Fitting a nanobody to a halobacterial output domain

A surface that mixes hydrocarbon with charges of both signs poses an awkward chemical problem. A binder has to cover the nonpolar side chains without taking water away from charged groups to which it offers no partner. The target here, a halobacterial output domain-containing protein from Halomicroarcula, presented such a surface across its helices and adjoining loops. All structures and binding changes described are computational predictions, not observations.

Target sequence: MTANKEKDDTADSTVTEATQSLSYDIGETEPPSIAVVKAVAAVTGKDVRDLAPLYEVINPDHLDGIFDDLDGAAHSHAEVSLQFNGCAVTVTTESVHVRRCE

Starting nanobody: QVQLVESGGGLVRPGGSLRLSCAASGSTSRILDTGWYRQAPGKQRELVARIYILGQTNYADSVKGRFTISRDNAKNAVYLQMNSLKPEDTAVYYCNAAVLGRGPRDYWGQGTQVTVSS

In silico complex, binder last:
Amino acid sequence: MTANKEKDDTADSTVTEATQSLSYDIGETEPPSIAVVKAVAAVTGKDVRDLAPLYEVINPDHLDGIFDDLDGAAHSHAEVSLQFNGCAVTVTTESVHVRRCE
Amino acid sequence: QVQLVESGGGLVRPGGSLRLSCAASGSTSRILDTGWYRQAPGKQRELVARIYILGQTNYADSVKGRFTISRDNAKNAVYLQMNSLKPEDTAVYYCNAAVLGRGPRDYWGQGTQVTVSS
Repeated sequence: MTANKEKDDTADSTVTEATQSLSYDIGETEPPSIAVVKAVAAVTGKDVRDLAPLYEVINPDHLDGIFDDLDGAAHSHAEVSLQFNGCAVTVTTESVHVRRCE
Repeated sequence: QVQLVESGGGLVRPGGSLRLSCAASGSTSRILDTGWYRQAPGKQRELVARIYILGQTNYADSVKGRFTISRDNAKNAVYLQMNSLKPEDTAVYYCNAAVLGRGPRDYWGQGTQVTVSS
């Protein structure tokens, strides 16, 4: 798991967390929906039970289905963006990028 | 969905040890955490130990240093090693899993009795 540098114009850098952003590599058999929950839990420092549920912002089955494509490499450029637990989340075929929002 | 099966309960003397096992089947790739709860007669069910998908653990204060939760992902199994058992550990122990889905979903095993007695 690679921590990304912070690049932010805001004057508020209230650092009560160790990480403001994160790039998470999705495991080979890992559902993207699970990767999102793990990445956001890591950025926020919360236990997964304390997060607002993913289904409030996207159906986890539908999210997983976008990237579970049998058509081959043509879908390697798919990208889904969402707001989840105060974080901006971008999901690609291979990774989840999370940035904490203020 | 997810089925949970506990094993390893029984009768043991104070100071003894037991190892509980929880085997999960079904949609196990969607499990967010797995834990052990217990319920003694006349008491509310309480968390004993939990292991989260990222590997963090949480223990009730009453069992810290005596109980250890662990996970074997290849077997879809979670274990509770219980050492230095006391009469107050007597309860039905339940496996629980939180599963990612279209809503909050907790799955429970049927429970296994642990009795600590002279």

Residues are numbered sequentially along each chain, not by an antibody convention. Every mutation was in the binder, and each step was made on, and compared with, the best design up to that point, called the template.

Our model estimated that the first step, D33N/R50Y, greatly diminished binding. Binder D33 in CDR1 had formed a salt bridge with target R49, while binder R50 in CDR2 lay against that same arginine despite their like charges. The variant could not be placed reliably on the target. Losing the carboxylate may have outweighed any relief from repulsion, although the tyrosine could also have contributed.

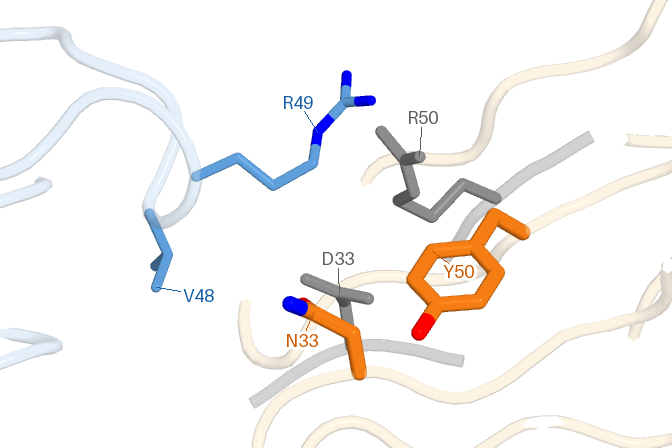
D33N/R50Y is shown beside target V48 and R49, with old side chains in gray, new ones in orange and target residues in blue. Each close-up shows one of several predicted models, with close polar atoms joined by dashes; the description keeps to bonds found in a majority of the models.

L32Y/G101L was expected to weaken the complex. Binder L32 had rested on target I34 and V37, and G101 in CDR3 only grazed target Y55 and P60. No dependable structure emerged, but both replacements added bulk where there may have been little room.

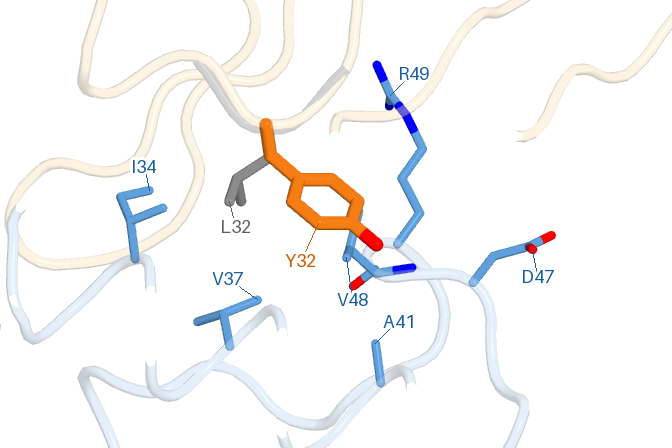
L32Y is shown near target I34, V37 and V48, with the variant laid onto the template's pose.

With I53V/L54M/G103M, binding was expected to decrease relative to the template. The CDR2 residues I53 and L54 had leaned against target K38, and binder G103 brushed target Y55. Lysine offers a long hydrocarbon stem for such packing, which reshaped side chains might have disturbed, but the new arrangement was too uncertain to tell.

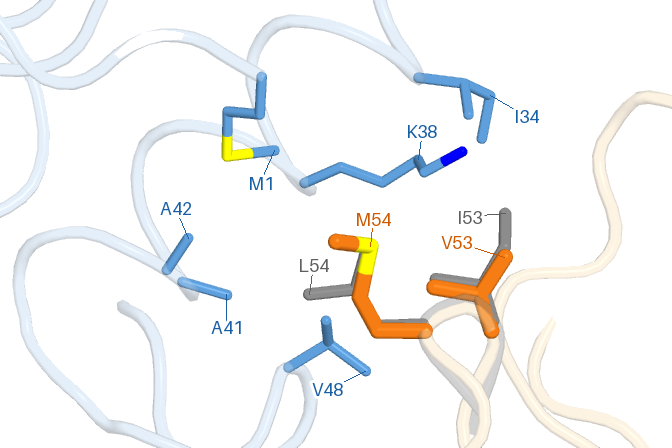
I53V/L54M is shown near target K38, A41 and A42, with the variant superimposed on the template's pose.

Much weaker binding was computed for L32V/D33E/G103D, with no trustworthy placement. Valine shortened the side chain facing target I34 and V37, and aspartate added charge near target Y55. Glutamate kept the charge that had paired with target R49 but lengthened its reach, so geometry may have mattered too.

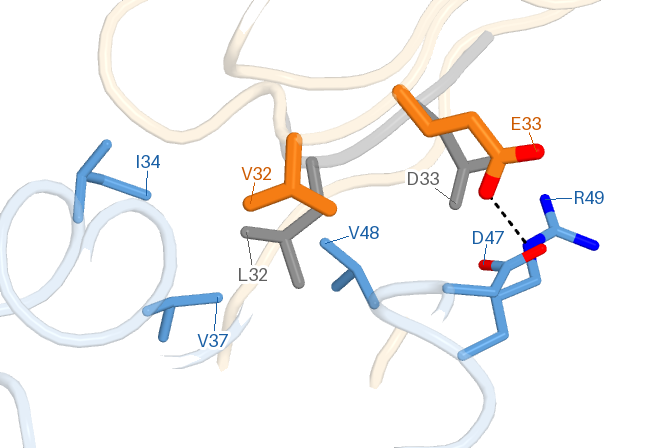
L32V/D33E is shown with target I34, V37 and R49.

Predicted binding strength for S29T/G101V seemed lower than for the template. Binder S29 had sat against target P31. Both replacements branch close to the backbone and could have restricted their loops, although the variant's contacts remained unresolved.

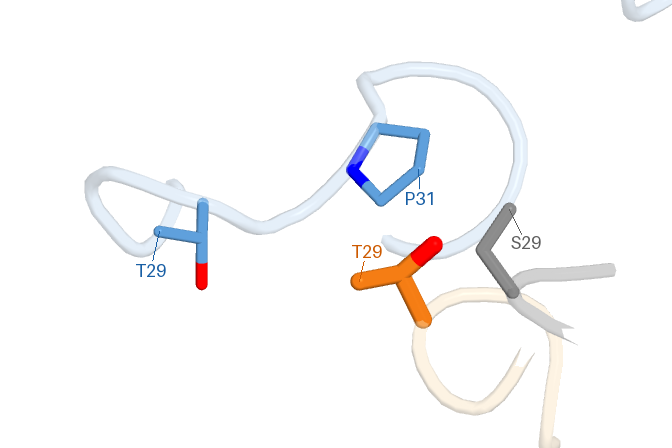
S29T is shown beside target T29 and P31.

In the D33Q/G101W/R102Q variant, the modelled interaction was greatly weakened, and its geometry was uncertain. Binder R102 had only skimmed target Y55, N59 and D61. Removing the charge that paired with target R49 and replacing a glycine with tryptophan therefore looked the likelier causes.

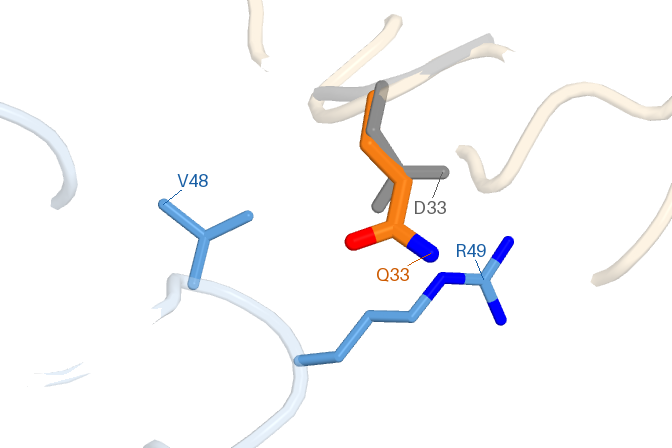
D33Q is shown near target V48 and R49, with the variant laid onto the template's pose.

Our model estimated that L54Y/R102V diminished binding, so the starting design remained the template. An aromatic ring replaced the leucine against target K38, and a short branched side chain replaced the arginine near target Y55. Without a credible bound structure, the contacts could not explain the loss.

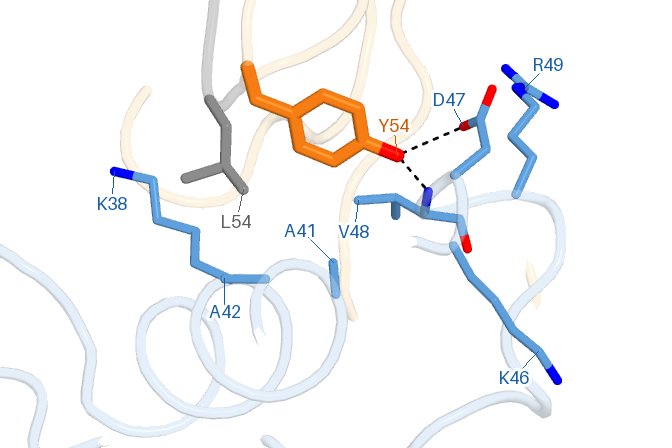
L54Y is shown with target K38, A41, A42 and their neighbors.

N58G/P104I was expected to strengthen the complex, and the variant became the template. Binder P104 had lain against target Y55, whereas I104 met target V48, a natural aliphatic pairing. The binder shifted, bringing its I53 onto target V48 as well, while its D33 and Y52 lost packing against target R49 and D47, respectively. Position 58 had no lasting target contact before or after, so any benefit from glycine was presumably indirect.

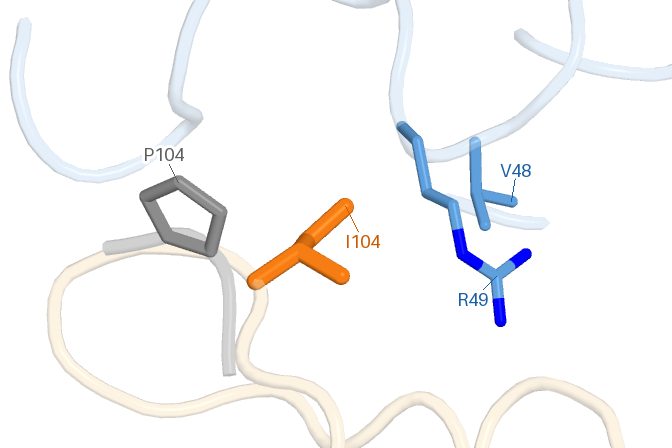
P104I is shown beside target V48 and R49, with the old binder laid onto the new pose.

With R30S/T57I, binding was expected to fall below that of the new template. Binder R30 had packed against target I34 and formed salt bridges with target D61 and D64, whereas serine merely grazed I34. Position 57 made no steady contact in either form. The binder moved and gained a backbone hydrogen bond between its Y59 and target D12, apparently too little to replace the charge pairing.

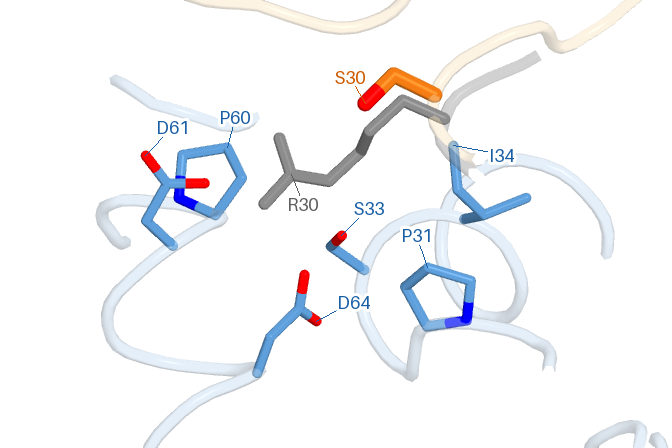
R30S is shown with target I34, D61 and D64.

Tighter binding was computed for I53V/R102Y/R105P, and all three mutations were carried forward. Binder V53 kept contact with target K38 but gave up A41 and V48. Tyrosine at 102 lay against target Y55, as arginine had, and position 105 stayed off the interface. Binder R30 also lost its packing on target I34, so the contacts did not account for the gain.

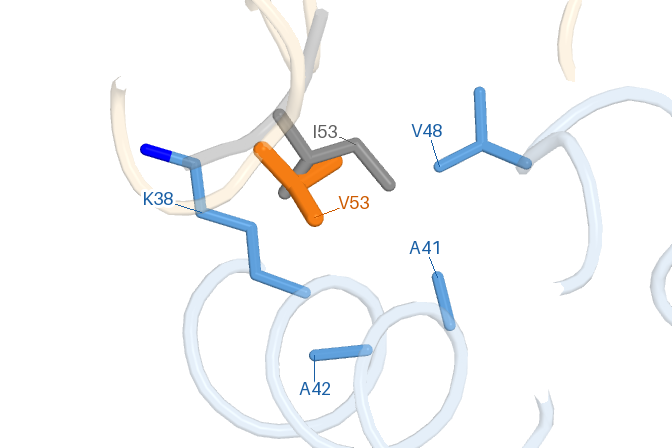
I53V is shown with target K38, A41, A42 and V48.

Predicted binding strength for S29D/A98P/I104M seemed far lower than for the template, and no reliable complex was obtained. The mutations put a charge by target P31 and replaced the isoleucine on target V48. Binder A98 had scarcely reached target V48 and R49, but proline there might have distorted the base of CDR3.

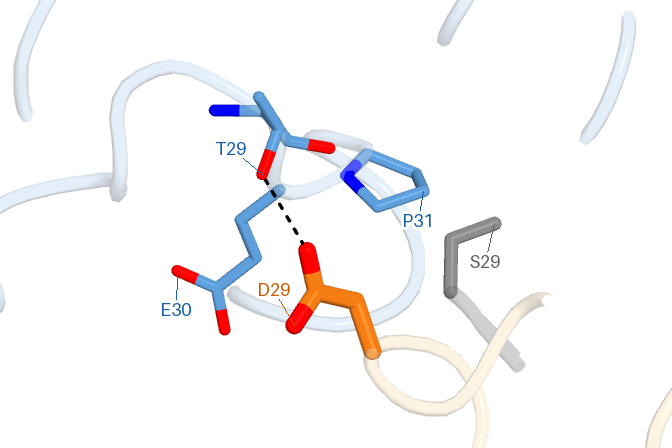
S29D is shown beside target T29, E30 and P31.

In the R30Y/R50H/Y102D variant, the computed interaction was severely weakened. In the template, binder R30 paired with target D61, binder R50 with target D47, and binder Y102 rested on target Y55. The new contacts could not be established, but removing arginines and adding an acid plausibly suited those target carboxylates poorly.

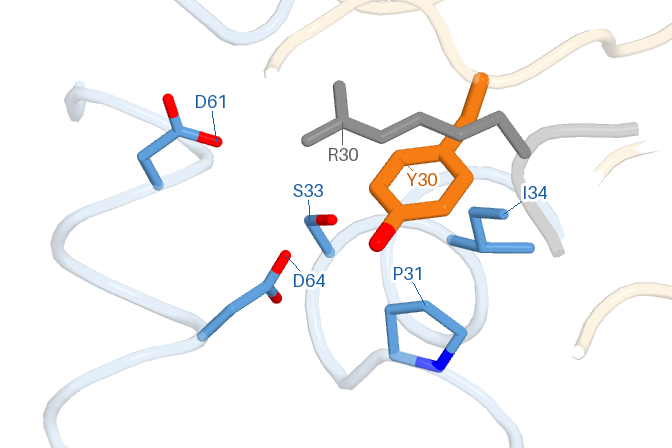
R30Y is shown with target I34, D61 and D64.

Our model estimated that D33N/V53A/I104P sharply diminished binding, leaving the binder's position in doubt. Neutralizing D33 removed a like charge near target D47, but also the partner for target R49. Alanine and proline probably offered less packing to target K38 and V48 as well.

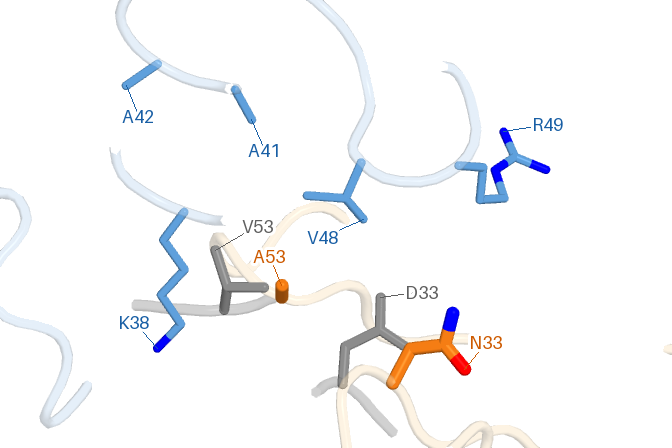
D33N/V53A is shown with target K38, A41, V48 and R49.

Y102R/P105E was expected to strengthen the complex, and this variant took over as the template. The restored R102 kept the packing against target Y55 and added a hydrogen bond to it, while binder I104 gained contact with target R49. Arginine's combination of a long stem and hydrogen-bond donors may have suited the tyrosine. Position 105 still made no steady contact, although an indirect contribution could not be excluded.

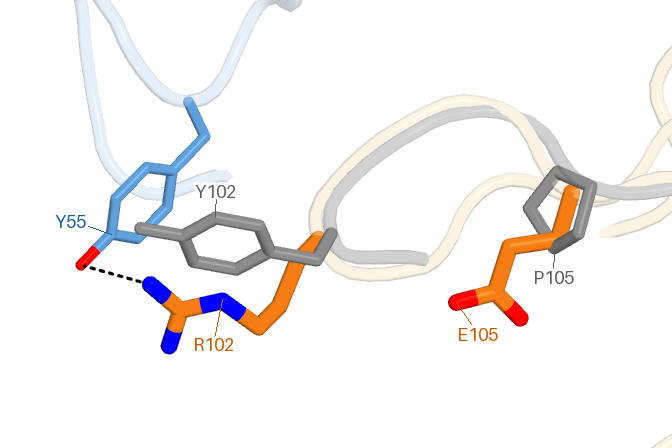
Y102R/P105E is shown with target Y55.

With V53I/A98L/I104P, binding was expected to stay about level with the template, which was retained. At 53, isoleucine kept target K38 and exchanged A41 for V37 and V48, and binder L98 reached target R49. Proline at 104, however, left target V48 and R49 and only brushed target P53. Elsewhere, binder R30 and Y52 gained packing, binder L54 moved from target Y24 to K38, and binder L100 lost target V37. The gains and losses appeared to cancel.

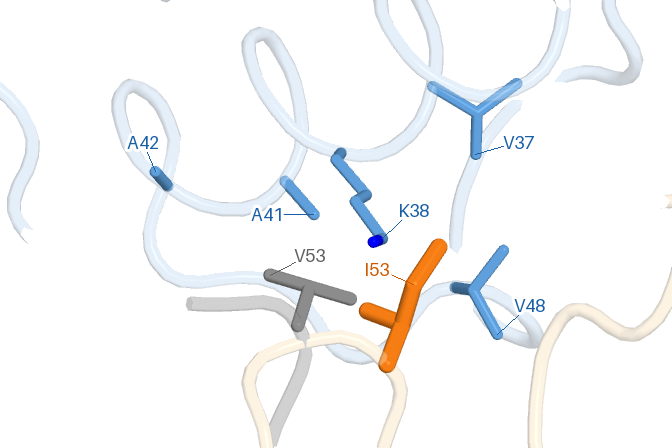
V53I is shown with target V37, K38, A41 and V48.

Far weaker binding was computed for D33I/I104W, with no convincing bound arrangement. Both original residues had engaged target R49, aspartate by charge and isoleucine by packing. The variant removed that charge and may have crowded target V48 and R49 with an indole ring.

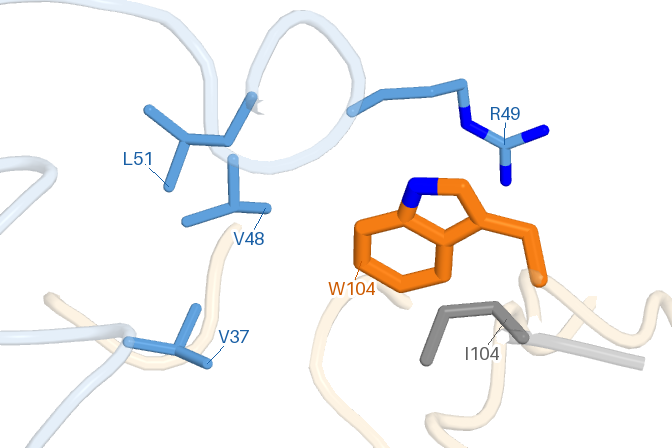
I104W is shown with target V37, V48, R49 and L51.

Predicted binding strength for S29D/L100I/I104V seemed lower than for the template. Where serine had packed against target P31, aspartate only skimmed P31 and I34. Binder I100 kept target I34 and V37 but lost S33, while binder V104 retained target V48 and R49. The hydrogen bond from binder R102 to target Y55 also disappeared, suggesting that several small losses had added up.

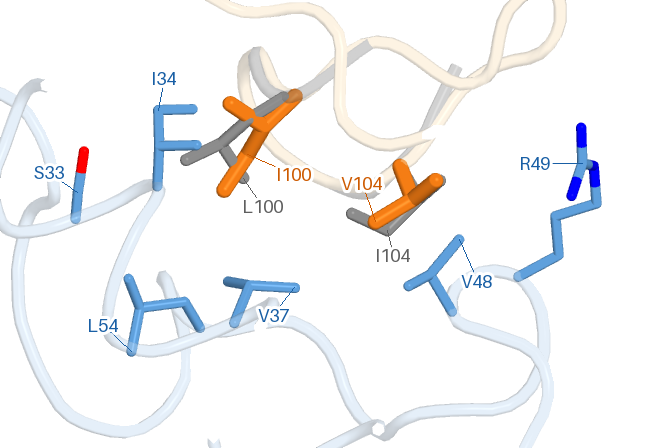
L100I/I104V is shown near target S33, I34, V37, V48 and R49, with the old binder laid onto the new pose.

In the V53I/G58N variant, the modelled interaction was greatly weakened, although both mutations restored starting residues. Binder I53 kept target K38 and traded A41 for Y24, position 58 again had no steady contact, and binder R102 lost its hydrogen bond to target Y55. These changes hardly explained so large a drop. Since V53I had been tolerated in another combination, glycine at 58 may have supported a favorable CDR2 conformation, but it was never tested alone.

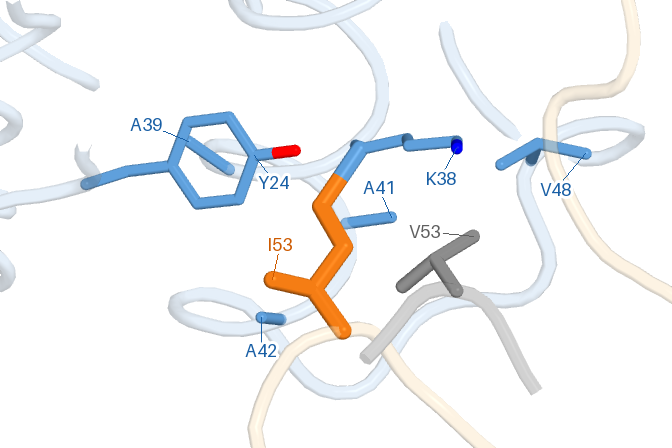
V53I is shown with target Y24, K38, A41 and V48.

The best design overall was the one produced by the Y102R/P105E step. It differed from the start by I53V/N58G/P104I/R105E and was predicted to bind far better, with a confidently modelled interface.

Final nanobody: QVQLVESGGGLVRPGGSLRLSCAASGSTSRILDTGWYRQAPGKQRELVARIYVLGQTGYADSVKGRFTISRDNAKNAVYLQMNSLKPEDTAVYYCNAAVLGRGIEDYWGQGTQVTVSS

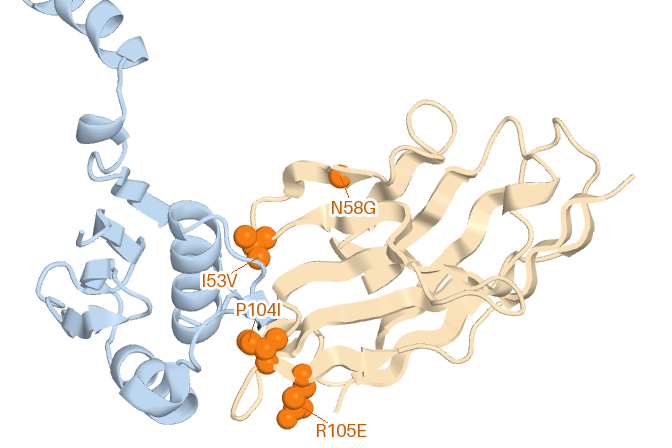
The final complex is shown with the target in pale blue, the binder in pale orange and the side chains that differ from the start as orange spheres.

Taken together, the predictions favored aliphatic side chains of moderate size over the target's helices. Binder L32 and L100 covered target I34 and V37, binder V53 met target K38 and A41, binder L54 met target Y24 and A42, and binder I104 lay on target V48 and R49. They also favored matched polar partners: binder D33, D106 and N96 around target R49, binder R30 at target D61, binder R50 at target D47, and binder R102 hydrogen-bonded to target Y55. A small serine at binder position 29 suited target P31, and glycine at 58 seemed worth keeping despite lying off the interface.

Because mutations always came in groups, individual preferences remained inferences. The clearest warning concerned binder D33, since every variant that replaced it, even with glutamate, was predicted to bind far worse. The predictions also argued against removing the binder's arginines at 30 and 50, enlarging its G101, or substituting aromatic rings at its positions 32, 54 and 104.